# Side-chain replacements in a minibinder against an Actinomycetales protein

The target is an unannotated protein, or possibly one domain of it, from an Actinomycetales bacterium.

Target sequence: MAKAYEISVWKPHVGKRADFMKNWDEIAKIFKEIGVSDIKILEGVAGKDVGHIVIIQTFKNLTDNGKINDAIGENAKVKAWMKKHAKDDFATMISHDLYADA

Starting minibinder, 85 residues: SEEERVRAALRFLQSQVRYFIAFFKGNVSISLIIRFLRSAREVRKVESSEEVDKVIKTLTKAVREKAKSISDKEDKREAEEVLEE

The two are predicted to dock like this:
């Protein structure tokens, strides 16, 4: 079965890039504990995403993606993270897409 | 299969509604919410269900609410356009 990828693009607010990255470092560890196969965090260097942060989450397949997303939505550590950071305003998600290997 | 991919698209959109739209709407751009809404409408064209209708209803409400607080004229126009569809 084809691997699946969620790709999100985030625009940090002025002066908030470090805070955003710190929050993401926390949640990325929890996502990996739940079962996300790999998480890559990229900085846009050229093209439409210059200055943006691009996050790529890899899953075993589309079924695994759905299963893990359900688990994330029910996970106590994720809920605690969301409560802790509910009022943070560090970046805007400007795209979020699901892909599978062709 | 096409059925597997359509089901995956629906589950993805449900997750966005439950997780990001519900809790982090201020951190999701209006244009992204509009794209989710359009994606849900495409899923409905292939597989109509109560689940996809709920996703569309929630995303439509989110577009209306977010549009009230945006000042960008292009974003407001896009929101109005998608709501007329």
């Amino acid at each position: 079965m084809a691997k699946a990828y969620e790709i999100s693009v985030w625009k940090p607010h002025v002066g908030k890039r470090a805070d955003f990255m710190k929050n993401w470092d926390e949640i990325a560890k929890i996502f990996k504990e739940i079962g996300v196969s790999d998480i890559k965090i990229l900085e846009g260097v050229a093209g439409k995403d210059v200055g943006h942060i691009v996050i790529i989450q890899t899953f075993k397949n589309l079924t695994d993606n759905g299963k893990i997303n359900d688990a994330i939505g029910e996970n106590a550590k994720v809920k605690a993270w969301m409560k802790k950071h509910a009022k943070d305003d560090f970046a805007t998600m400007i795209s979020h897409d699901l892909y599978a290997d062709a | 299969s096409e059925e597997e991919r359509v089901r995956a698209a629906l589950r993805f959109l449900q997750s966005q509604v439950r997780y990001f739209i519900a809790f982090f709407k201020g951190n999701v751009s209006i244009s992204l919410i509009i794209r989710f809404l359009r994606s849900a409408r495409e899923v409905r064209k292939v597989e109509s269900s109560e689940e996809v209708d709920k996703v569309i209803k929630t995303l439509t409400k989110a577009v209306r609410e977010k549009a009230k607080s945006i000042s960008d004229k292009e974003d407001k126009r896009e929101a109005e356009e998608v709501l007329e569809e």

The binder's first helix supplies most of the interface. Its Phe12, Gln16 and Phe20 meet the target strand that carries Met93 and His96, while its Tyr19, Phe23 and Phe24 gather around Met82 on a target helix. Binder Asn27 and Ser29 pair with the backbone of target Met93, and the binder's second helix rests against the same strand.

All structures and binding outcomes described here are computed predictions, not measurements.

## F24M

Should F24M be made, recognition of the target is predicted to continue essentially unaltered. Binder Phe24 lies against target Trp81 and Met82, whereas methionine finds no lasting partner, and binder Asn27 also loses its hydrogen bond to target Asp89. The contacts do not explain why these losses cost so little. The starting design remains the parent, the best design so far and the basis of the next mutant.

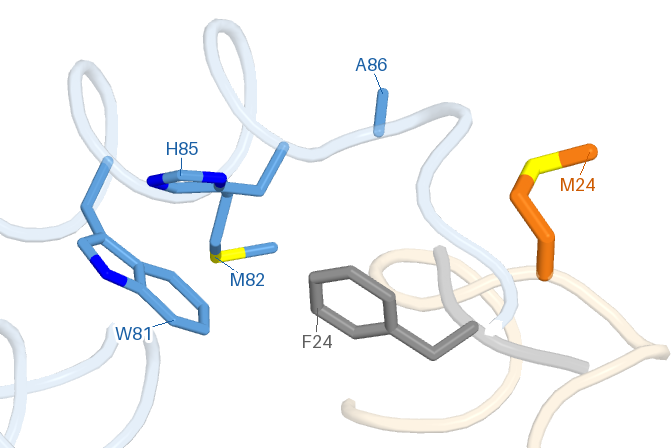
F24M beside target Trp81, Met82, His85 and Ala86, with the old side chain in gray, the new one in orange and target residues in blue. In every panel, a dashed line is a polar contact in that particular model; the text goes by what most predictions agree on, which may be fewer bonds.

## F23Y

Of the parent and the F23Y mutant, neither is predicted to be the better binder. Both rings rest on target Met82, and the added hydroxyl gains no hydrogen bond to the target. Binder Tyr19 picks up a contact with target Ile72, without evident benefit.

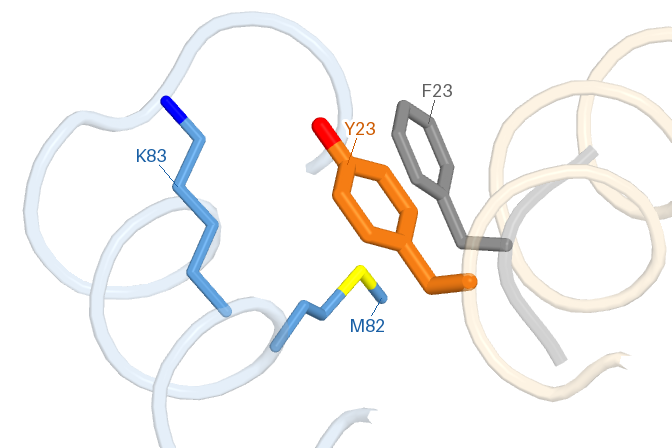
F23Y with target Met82 and Lys83.

## R35K

The R35K mutant, built from the parent, is modelled as neither stronger nor weaker. Arg35, in the binder's second helix, donates a hydrogen bond to the backbone of target Ile94. Lysine keeps the charge but has no steady contact, while binder Tyr19 again reaches target Ile72. The arginine's bond appears dispensable.

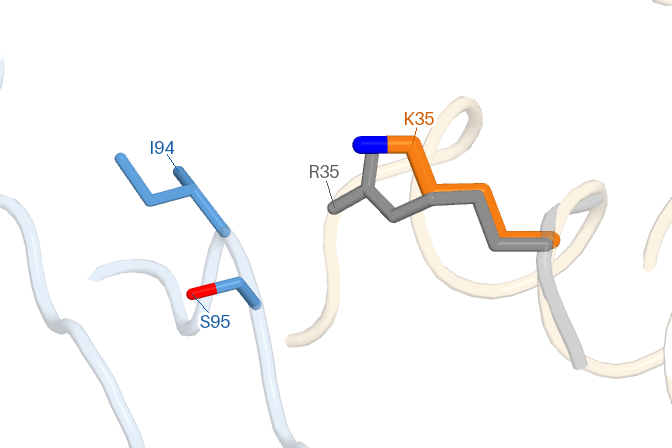
R35K with target Ile94 and Ser95.

## E4F, R11L, R18P and F20Y

When E4F, R11L, R18P and F20Y are evaluated together, the predicted effect on binding is strongly unfavorable. All lie in the binder's first helix. In the parent, Glu4 has no steady partner, Arg11 bonds to the backbone of target Gly66 and forms a salt bridge with target Asp70, Arg18 grazes the surface, and Phe20 contacts target Met93 and His96.

The mutant cannot be placed reliably on the target. Leucine cannot form the salt bridge and proline tends to break helices, so both are plausible causes, but neither is tested alone.

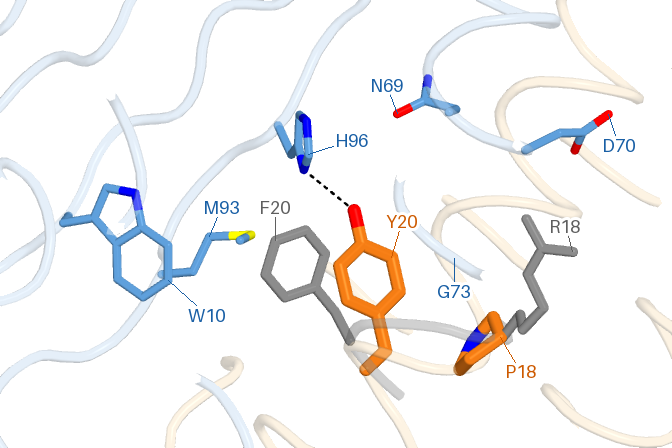
F20Y and R18P with target Trp10, Asn69, Asp70, Gly73, Met93 and His96.

## F23V

In mutant F23V, predicted binding is preserved. Valine, though much smaller than phenylalanine, still reaches target Met82 from the first helix. Taken with F23Y, this suggests that a modest nonpolar contact suffices here.

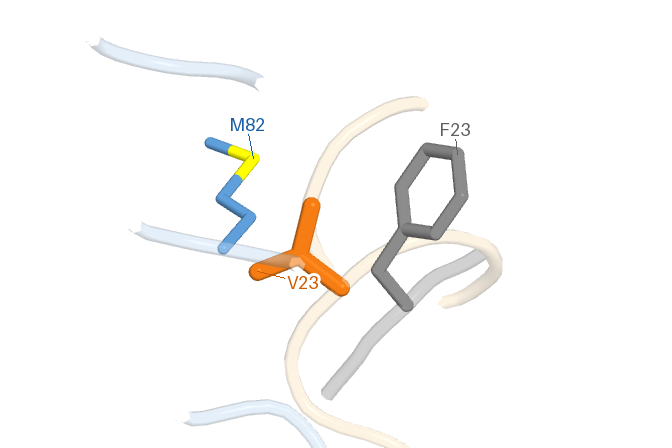
F23V with target Met82.

## F12W

Should F12W be made, recognition is expected to deteriorate. Binder Phe12 sits on the target's sheet against Glu6, His96, Asp97 and Leu98, and tryptophan touches the same residues. The contacts alone therefore do not explain the loss, although the larger indole may fit the site less comfortably.

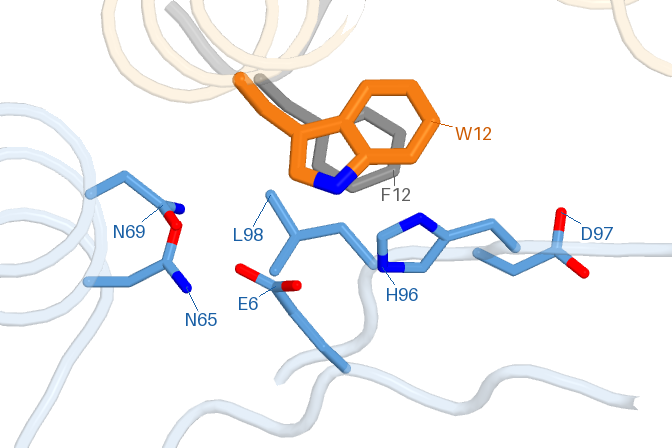
F12W with target Glu6, Asn65, Asn69, His96, Asp97 and Leu98.

## R18K

Between the parent and the R18K mutant, the prediction favors neither. Arg18, on the binder's first helix, only brushes target Asn69, Asp70 and Gly73, and lysine makes no persistent contact. Exchanging one cation for another at so peripheral a site probably leaves little to lose.

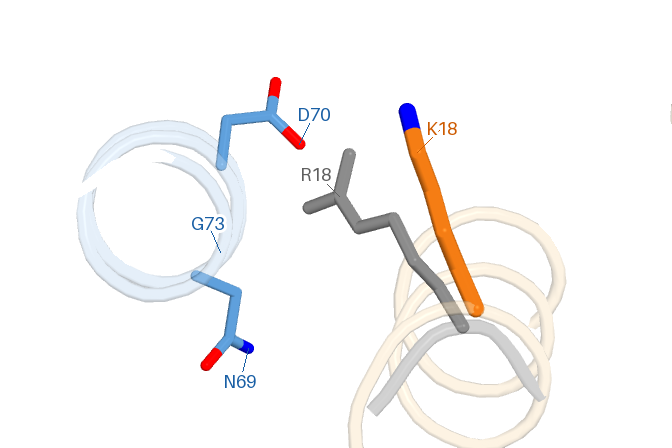
R18K with target Asn69, Asp70 and Gly73.

## N27K

Built from the parent, the N27K mutant is computed to bind about equally well. Asn27, at the end of the binder's first helix, hydrogen-bonds to target Asp89 and the backbone of Ala91. Lysine bonds instead to the backbone of target Asp88, and the main-chain pairing with target Met93 survives. One polar arrangement seems to substitute for the other.

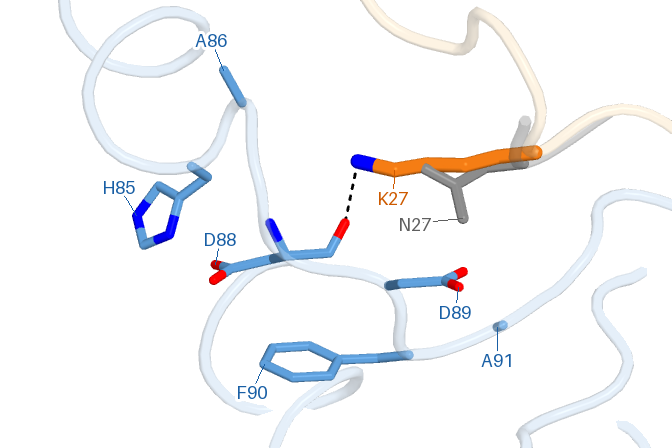
N27K with target His85, Ala86, Asp88, Asp89, Phe90 and Ala91.

## R35H

R35H is evaluated for its effect on binding, and the prediction is neutral. Histidine trades the arginine's bond to the backbone of target Ile94 for one to target Asp97, and binder Tyr19 gains contact with target Ile72. As with lysine, this second-helix position appears tolerant.

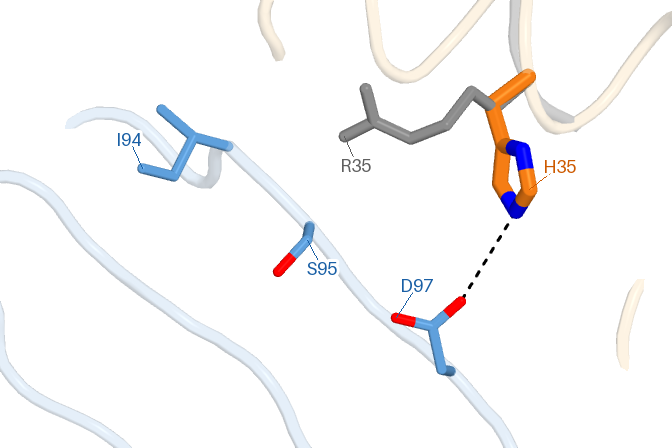
R35H with target Ile94, Ser95 and Asp97.

## A8E

In mutant A8E, predicted binding is diminished. Ala8, in the binder's first helix, lies against Leu62 on a target helix, and glutamate keeps that contact. The likely cost is that of holding a larger, charged group beside a nonpolar side chain with no compensating salt bridge.

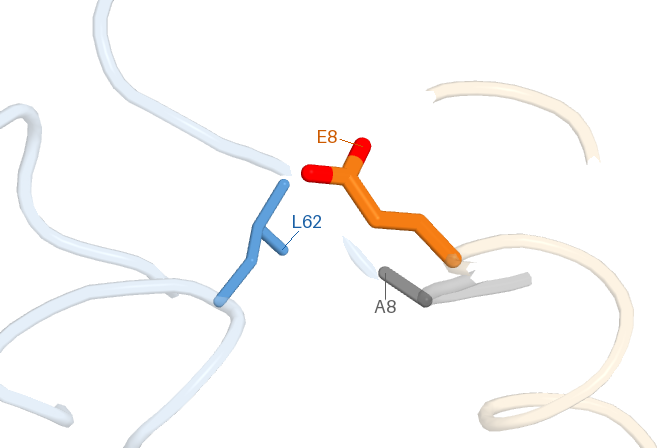
A8E with target Leu62.

## F12N, Q16Y, Y19I and L32W

Should F12N, Q16Y, Y19I and L32W be made together, recognition is predicted to deteriorate sharply. In the parent's first helix, Phe12 covers the target sheet, Gln16 hydrogen-bonds to target His96, and Tyr19 touches target Met82. Leu32, in its second helix, lies along target residues 93 to 95.

No dependable bound arrangement emerges for the mutant. Removing two rings while adding bulk elsewhere may spoil the fit, but no single replacement can be blamed.

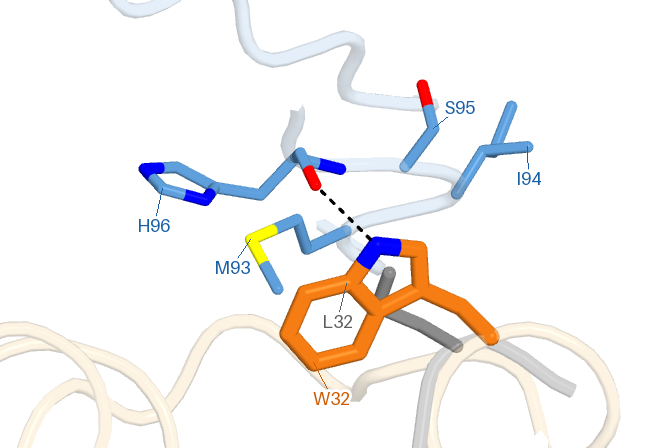
L32W with target Met93, Ile94, Ser95 and His96.

## F12H

Of the parent and the F12H mutant, the better predicted binder is the parent. Histidine stays on target His96, Asp97 and Leu98 and adds a hydrogen bond to the His96 backbone, but loses target Glu6. Elsewhere, binder Ser15 leaves target Asn69, binder Asn27 changes side-chain partners, and binder Val28 meets target Met93. Since tryptophan also fares worse, the site seems to prefer phenylalanine's size and nonpolar face.

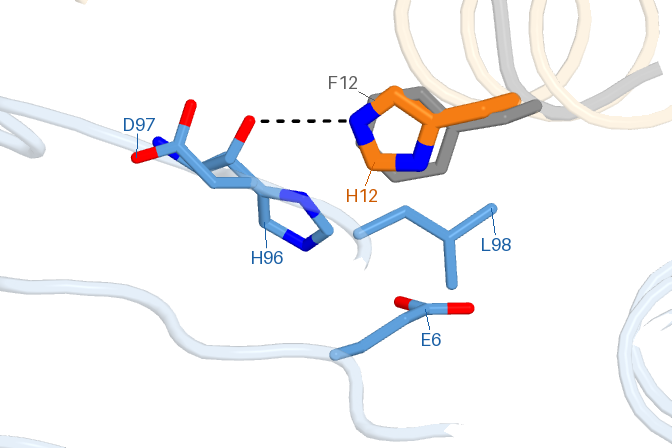
F12H with target Glu6, His96, Asp97 and Leu98.

## G26H

The G26H mutant is built from the parent, still the starting design, and is predicted to be the stronger binder. Gly26, near the end of the binder's first helix, has no steady target contact. Histidine reaches a target loop, hydrogen-bonding to the backbone of Asp88 and resting against Asp89. The gain plausibly comes from extending the interface without giving up existing contacts. This mutant becomes the parent.

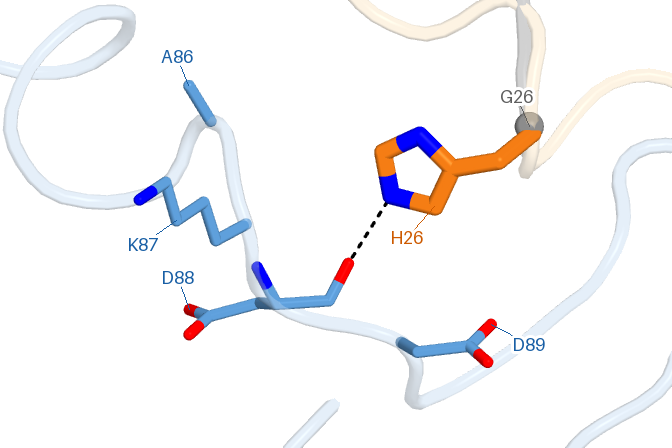
G26H with target Ala86, Lys87, Asp88 and Asp89.

## N27M

N27M is evaluated on the new parent, and the computed effect on binding is favorable. Methionine gives up the asparagine's hydrogen bonds to target Asp89 and Ala91, keeps the backbone pairing with target Met93, and settles against target Trp10. Lysine merely exchanged polar partners, so nonpolar contact with the indole is the likely advantage. N27M is carried forward with G26H.

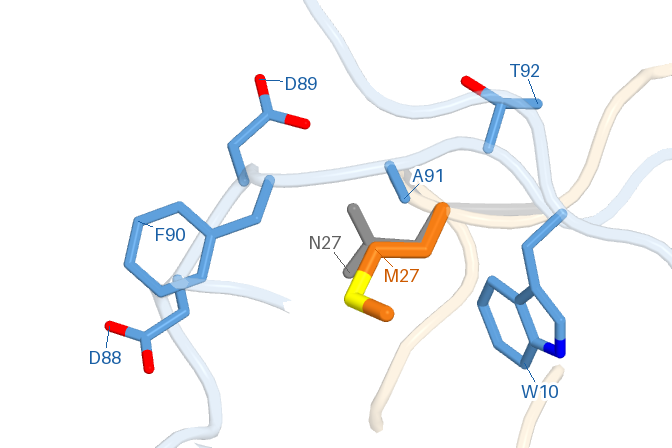
N27M with target Trp10, Asp88, Asp89, Phe90, Ala91 and Thr92.

## F24R

Mutant F24R shows diminished binding in the prediction. In this parent, binder Phe24 contacts target Trp81, Met82 and Ala86. Arginine retains the first two but loses Ala86, and binder Phe23 parts from target Met82. Methionine was tolerated here in the starting design despite losing its contacts, which suggests that the trouble is charge on a nonpolar patch.

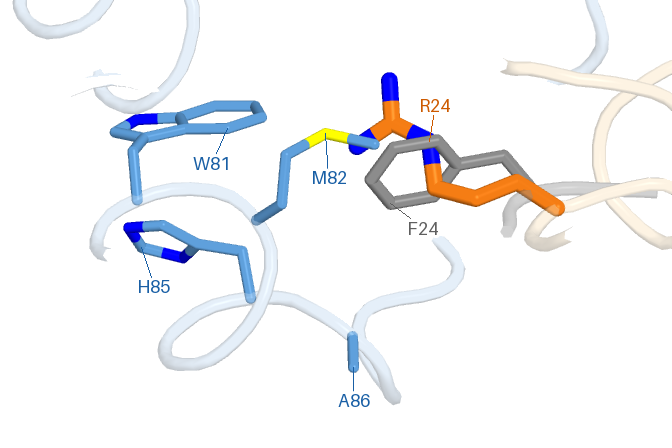
F24R with target Trp81, Met82, His85 and Ala86.

## Y19F, F20Y, L32A and F36W

Should Y19F, F20Y, L32A and F36W be made together, recognition is expected to improve. In the parent's first helix, Tyr19 now hydrogen-bonds to the backbone of target Asn69 and Gly73. Lacking the hydroxyl, Phe19 lies on target Met82 instead. Binder Tyr20 keeps the old ring's contacts with target Trp10 and Met93 and adds His96.

In the binder's second helix, Ala32 largely withdraws from the target strand that leucine covered. Binder Trp36 keeps the contact with target His96, bonds to its backbone and also reaches target Met93. The binder's loop gains Val28 packing and Ser29 hydrogen bonds along that strand, while its Gln16 retains only the hydrogen bond to target His96.

The small alanine may make room for the indole, although individual contributions cannot be separated. All four replacements pass into the parent, including F20Y, which earlier belonged to a strongly unfavorable set.

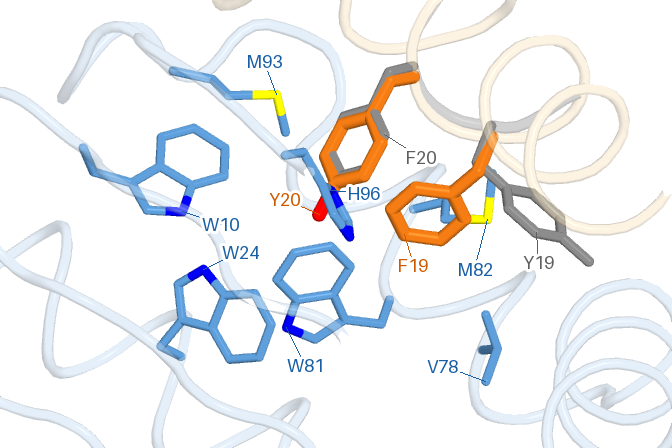
Y19F and F20Y with target Trp10, Trp24, Val78, Trp81, Met82, Met93 and His96.

## V28I

Of the parent and the V28I mutant, neither is modelled as the better binder. Val28, in the binder's loop, leans on target Met93, whereas isoleucine only skims target Thr92 and Met93. The extra carbon brings no apparent benefit, and valine stays.

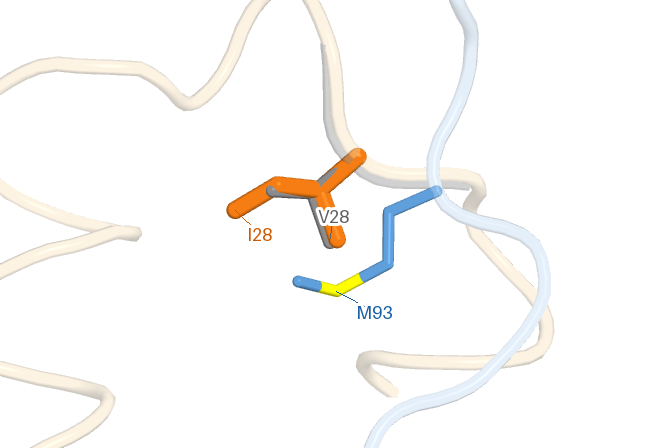
V28I with target Met93.

## The design with Y19F, F20Y, G26H, N27M, L32A and F36W

The best design overall carries these six replacements. It is predicted to bind far better than the starting design, and its interface is modelled with confidence.

Final sequence: SEEERVRAALRFLQSQVRFYIAFFKHMVSISAIIRWLRSAREVRKVESSEEVDKVIKTLTKAVREKAKSISDKEDKREAEEVLEE

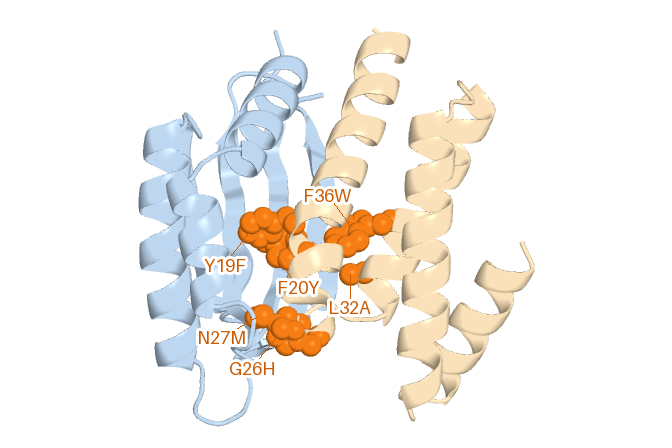
The whole final complex, with the target in pale blue, the binder in pale orange and the side chains that differ from the start as orange spheres.

## What the target asks of a binder

The predictions favor a binder that covers the target strand from Met93 to Leu98 with aromatic side chains and hydrogen-bonds to its backbone. Phenylalanine is the best residue tried at binder position 12. Binder Tyr20 and Trp36 are favored as part of a set with Phe19 and Ala32, while the main chain at positions 27 and 29 pairs with target Met93.

Around this core, the predictions favor histidine at binder position 26 for the target's acidic loop, methionine at 27 for target Trp10, and uncharged, largely nonpolar residues at 19, 23 and 24 near target Met82. In the final design, binder Arg11 and Arg18 form salt bridges with target Asp70, though their separate value there is untested. Binder positions 18, 23, 28 and 35 tolerate the single replacements tried.

The predictions argue against glutamate at binder position 8, arginine at 24, and a larger or more polar ring at 12. They also counsel caution with sets of replacements that put proline in the first helix or remove several of its aromatic contacts at once.